# Changing a minibinder against a thioredoxin domain-containing protein

The target is a thioredoxin domain-containing protein from Pseudomonadota, possibly just one domain of it.

Target sequence: MNTNYASTEPSRAEVDGLPGPTLVEFGAPWCGICKAAQPLIAQALDGAKPLRHLKIEDGSGRPLGRSYGIKLWPTLIFLRDGQEVGRLVRPTSVDAISDELTRLAQPA

Starting minibinder: FANMSLEEKAEMFENMTVADLKEMARKVERIMGVPPPKGKFPDSEDFRRTMMNFALDQEDHMLRAGGRLRRALREFNREMDRFARIAASR

Predicted starting complex, target first:
Amino acid sequence: MNTNYASTEPSRAEVDGLPGPTLVEFGAPWCGICKAAQPLIAQALDGAKPLRHLKIEDGSGRPLGRSYGIKLWPTLIFLRDGQEVGRLVRPTSVDAISDELTRLAQPA
Amino acid sequence: FANMSLEEKAEMFENMTVADLKEMARKVERIMGVPPPKGKFPDSEDFRRTMMNFALDQEDHMLRAGGRLRRALREFNREMDRFARIAASR
Repeated sequence: MNTNYASTEPSRAEVDGLPGPTLVEFGAPWCGICKAAQPLIAQALDGAKPLRHLKIEDGSGRPLGRSYGIKLWPTLIFLRDGQEVGRLVRPTSVDAISDELTRLAQPA
Repeated sequence: FANMSLEEKAEMFENMTVADLKEMARKVERIMGVPPPKGKFPDSEDFRRTMMNFALDQEDHMLRAGGRLRRALREFNREMDRFARIAASR
């Protein structure tokens, strides 16, 4: 699990080209709600099959989050072969995250 | 505001002008003693997203305080109700 926001964000085209399952986590380092979600995300990921986890800062001048229409933090985007198959806005339970990870692990 | 769903709150912020968002951020700073995030915002959408998340983060902080910030939360909700009415009138 990634605990630090990526130093640079990938382009939307790069993310769209990623094979297999990916979780993209959007938030901000000053965001208390984002910090509170970290143990929930960590617990859900610990119980799931390994997958790509991108932790991306959103905010001023951050086009990736803008391209996904991110409005509220944290938001989790679940990708299969670069395509969004689900999202969770401000998740508050491990179960909600785990359910999405389980669904993402299933064949399309 | 306190009884609004997260989706309703997000819609409220989407209907606020940049001037409304600036005033809101200043009111939240006065109530909480926490300055809003600083920086250059390339357009109004970046500014809106940042100020919306700032306000909601301060609400969450006050709710998690277990009553220690009850007066601040009441003042916060009074101000947000005013902005909600302004946004609804647009």

Every structure and outcome here is a computed prediction, and nothing comes from a binding measurement.

1. What does F41L do in a binder loop? The design ranks better and becomes the running best. Phenylalanine rests against target S60, whereas the smaller leucine finds no lasting partner, and binder R49 loses its contacts with target R66 and I70. These losses do not explain the gain.

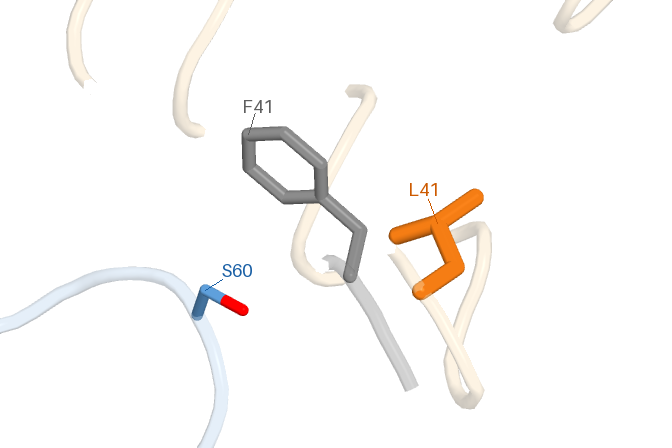
F41L near target S60, with the old side chain gray, the new one orange and target residues blue. These views use one predicted model apiece and draw its polar contacts as dashes; some don't hold up in repeat predictions, and the text doesn't count them.

2. How do T50V and F54W fare together in binder helix 3? Predicted affinity rises, and both changes join the running best. Threonine only grazes the target, while valine, similar in size but nonpolar, settles against target G59. Tryptophan offers target W30 a broader ring than phenylalanine does. This design alone cannot divide the credit.

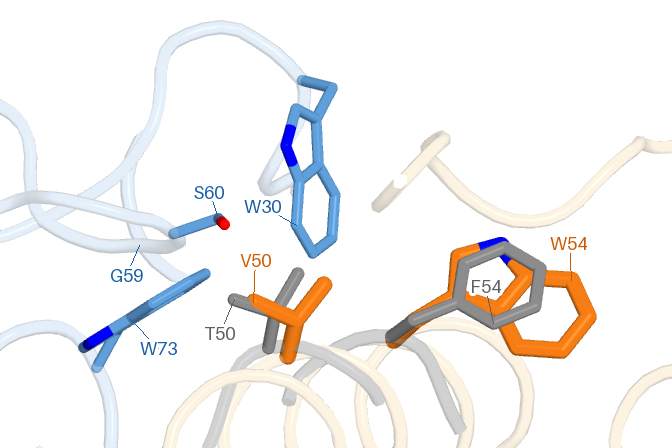
T50V and F54W with target W30, G59, S60 and W73.

3. What if L41F now restores the original loop residue? This ranks better and becomes the running best, with the ring back against target S60. The preference at position 41 has reversed, perhaps because V50 and W54 alter its surroundings, though the contacts do not show how.

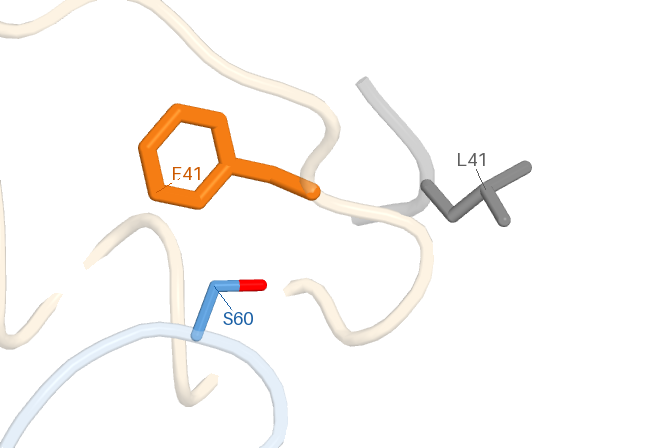
L41F beside target S60.

4. What comes of pairing E14W in helix 1 with D46S in helix 3? Predicted affinity falls sharply. Tryptophan lies against target K71 but cannot keep glutamate's salt bridge to it. Serine still touches target S60, yet gives up aspartate's salt bridge to R66 and hydrogen bond to the G61 backbone. New contacts elsewhere, including a bridge from binder E45 to target R66, apparently do not compensate. Either change could be responsible.

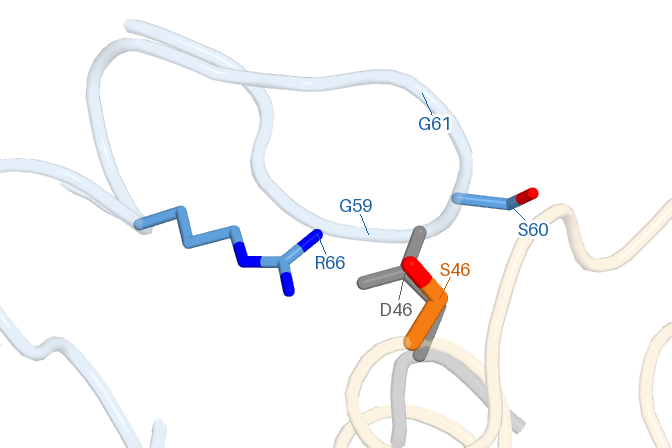
D46S with target G59, S60, G61 and R66.

5. Does V50Y suit helix 3? By the model, this design is far less likely to bind than the running best. Tyrosine reaches beyond target G59 to W30, S60 and W73, while binder D57 loses contact with target C31. The bulky ring may crowd the site and displace its neighbors, so touching more of the target need not help.

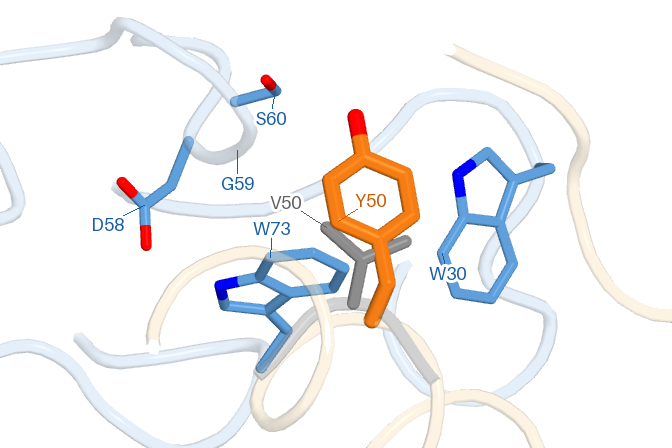
V50Y among target W30, D58, G59, S60 and W73.

6. How about D46H? It ranks far worse. Histidine lies against target S60, G61 and R66 and hydrogen-bonds to the R62 backbone, but aspartate's salt bridge and G61 hydrogen bond are gone. Binder D57 also stops nestling against target I33. A negative charge beside the target's arginine seems to matter.

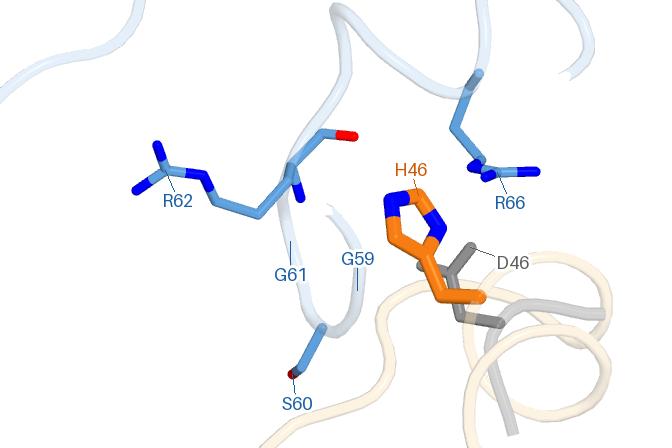
D46H with target S60, G61, R62 and R66.

7. What happens with N3E, near the start of the binder? Predicted affinity stays about level, and the change is not kept. Neither side chain makes lasting contact from this loop, which probably leaves the added charge little to act on.

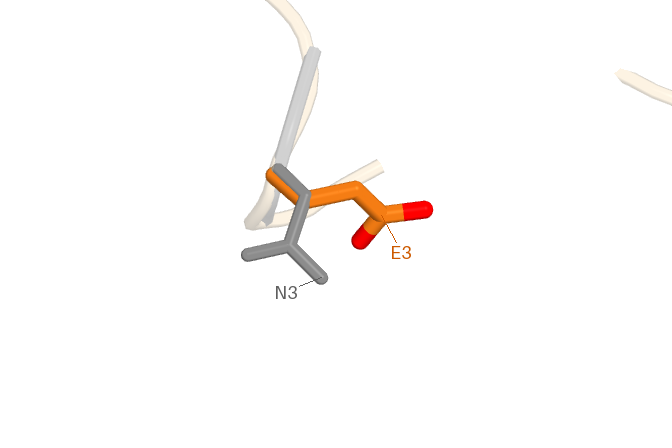
N3E, with no target residue close enough to draw.

8. What does W54F do, with V50 still in place? Predicted affinity drops steeply. Phenylalanine still meets target W30, but binder D57 loses its snug contact with target I33. This isolates the value of W54 in the running best: its larger ring probably covers target W30 better and may steady the helix.

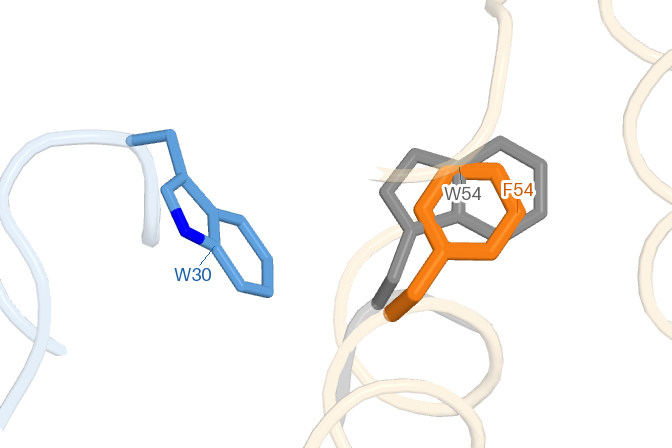
W54F beside target W30.

9. How do L6F in helix 1 and D46V in helix 3 work together? The design ranks far worse, and the model cannot place the binder reliably. In the running best, L6 lies against target L72 and R90, and D46 makes polar bonds that a valine side chain cannot. That loss is a plausible cause, but there are no dependable new contacts to inspect.

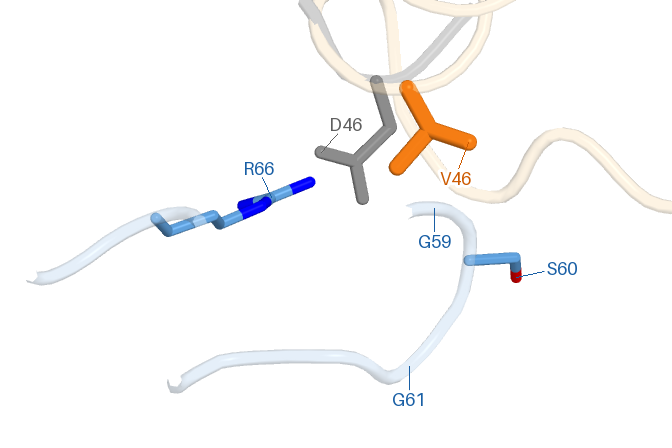
D46V with target G59, S60, G61 and R66.

10. Does N15S in helix 1 make a difference? The ranking is about the same, so the running best keeps N15. Both asparagine and the smaller serine lack a steady partner on the target.

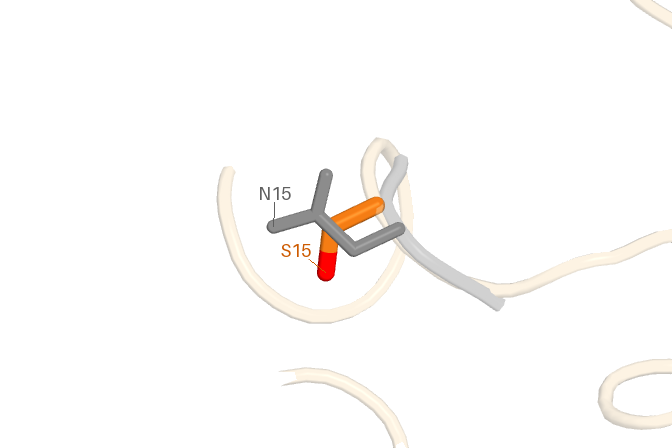
N15S, with no target residue near enough to show.

11. What follows from D57E in helix 3? The model finds binding much less likely. Glutamate keeps the charge and the hydrogen bonds to the backbone of target G32 and I33, but leans on C31 and G32 instead of C31 and I33. Its extra carbon may spoil a close fit.

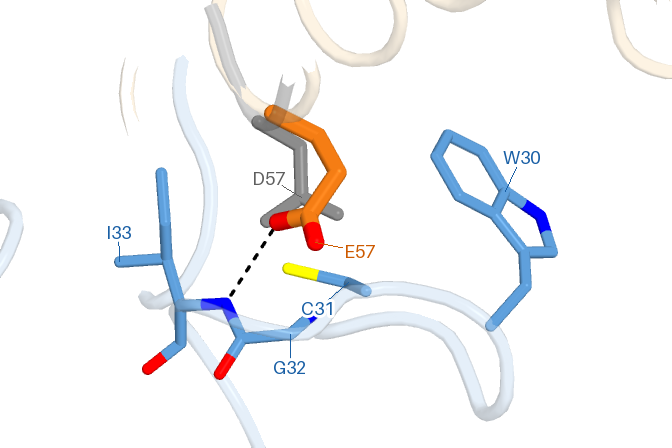
D57E with target W30, C31, G32 and I33.

12. And W54Q combined with D57S? Predicted affinity falls a long way. Glutamine still touches target W30, though without an aromatic face. Serine contacts target I33 and hydrogen-bonds to the G32 backbone, but loses the charge and the bond to I33. Binder P42 gains contact with target G61, apparently to little benefit. The effects of the two changes cannot be separated here.

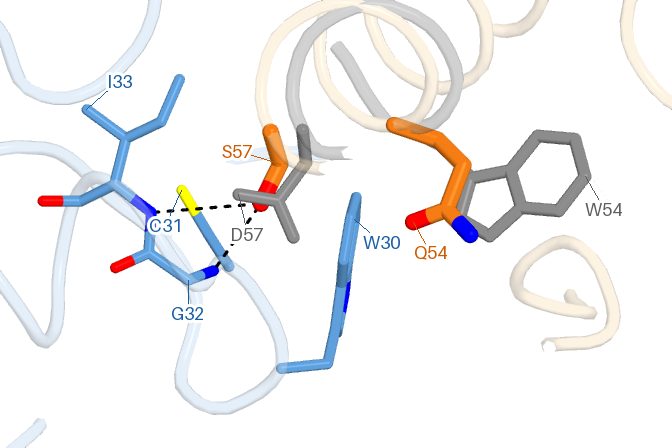
W54Q and D57S with target W30, C31, G32 and I33.

13. Where does the loop change P42K, paired with W54F, land? It ranks far below the running best. Proline only brushes target S60, while K42 forms a backbone hydrogen bond to it, and F54 stays against target W30. Since W54F is very costly alone, the lysine need not be to blame.

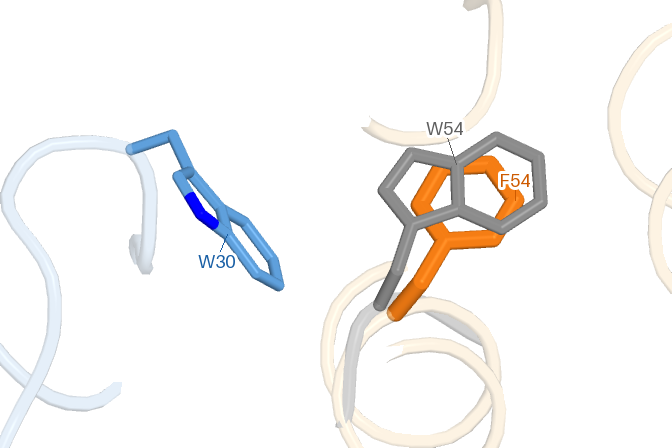
W54F next to target W30.

14. What about L6F with R64H in helix 3? This design is much less likely to bind, by the model. Phenylalanine keeps leucine's contact with target L72 but trades R90 for V89, and histidine loses arginine's faint touch on target A36. Position 6 is more involved in the interface and so the likelier cause, but neither change is tested alone.

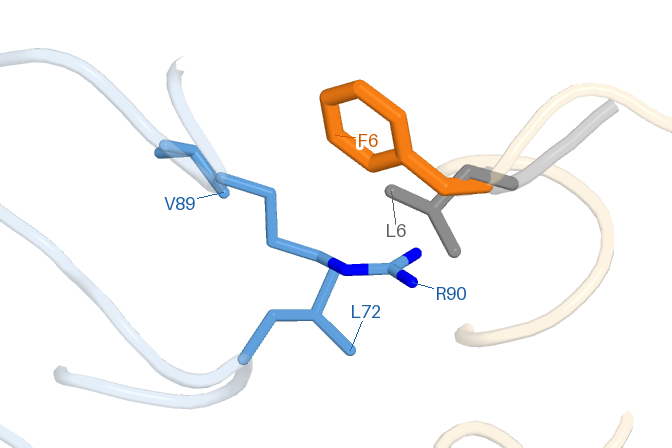
L6F with target L72, V89 and R90.

15. How does helix 3 take N53W? The design ranks far worse, with no trustworthy bound arrangement. Asparagine fits against target L72 and W73 and hydrogen-bonds to the backbone of K71 and W73. Tryptophan lacks that amide and may also be too large for the space.

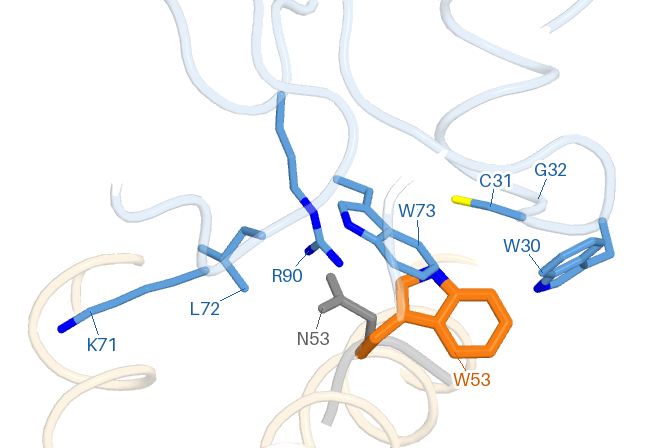
N53W among target residues including W30, K71, L72 and W73.

16. What is the effect of P37A, in a binder loop? Predicted affinity falls. Both residues touch target W30, so the contacts alone do not explain it. Proline's ring may offer more surface or hold the loop in a useful shape.

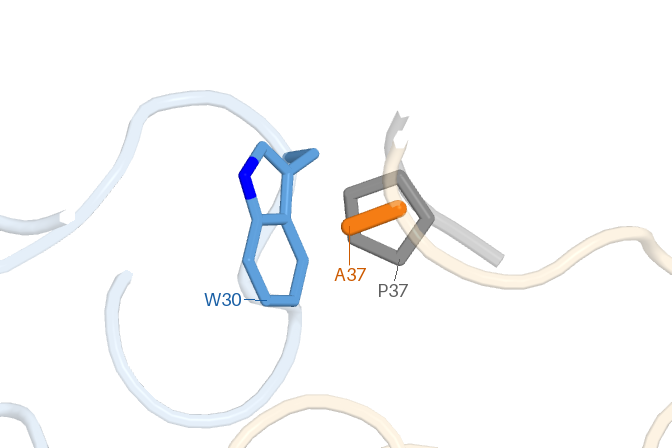
P37A beside target W30.

17. What if V50T brings back threonine, with W54 retained? It ranks far worse. Valine's firm contact with target G59 gives way to glancing ones with W30, G59, S60 and W73, although binder P42 now meets target G61. V50 therefore matters in its own right, perhaps because threonine puts a hydroxyl where a methyl group fits better.

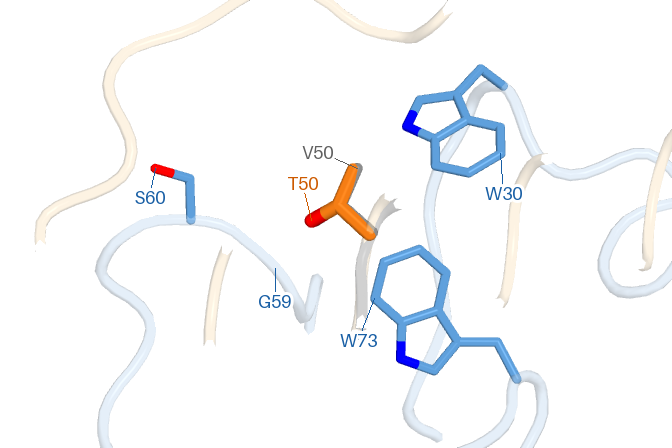
V50T with target W30, G59, S60 and W73.

18. How does N53M compare with the running best? Predicted affinity is far lower. Methionine still lies against target L72 and W73 but loses asparagine's hydrogen bonds to the backbone, and binder M52 comes away from target K71 and L72. As with tryptophan, nonpolar surface seems a poor substitute for the amide.

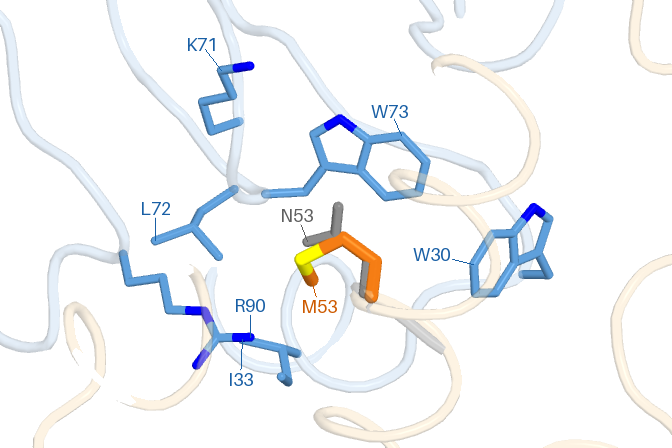
N53M among target residues including I33, K71, L72 and W73.

The best overall is design 3, which differs from the start only by T50V and F54W. It ranks far better than the start, and its interface is predicted with confidence.

Final sequence: FANMSLEEKAEMFENMTVADLKEMARKVERIMGVPPPKGKFPDSEDFRRVMMNWALDQEDHMLRAGGRLRRALREFNREMDRFARIAASR

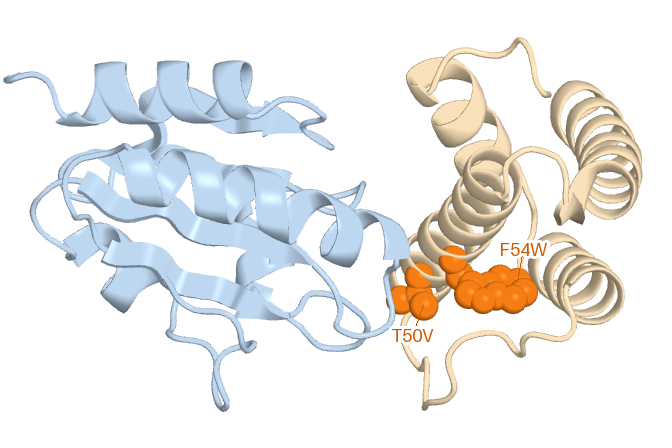
The final complex, with the target pale blue, the binder pale orange and the changed side chains, V50 and W54, as orange spheres.

The predictions favor a binder whose helix 3 combines short polar side chains with well-sized nonpolar ones. Aspartate at binder position 46 pairs with target R66 and the G61 backbone. Asparagine at 53 bonds to the backbone of target K71 and W73, and aspartate at 57 to that of target G32 and I33. Between them, position 50 favors a compact valine against target G59, and position 54 a broad tryptophan against target W30.

Around this core, proline is preferred to alanine at binder position 37, and F41 is preferred to leucine once V50 and W54 are present. Binder L6, against target L72 and R90, and E14, bridging to target K71, look worth keeping, though they are only changed alongside other residues. The predictions argue against a bulky or polar residue at 50, a smaller side chain at 54, a longer acid at 57, and losing the charge at 46 or the amide at 53, even when the replacement still touches the target.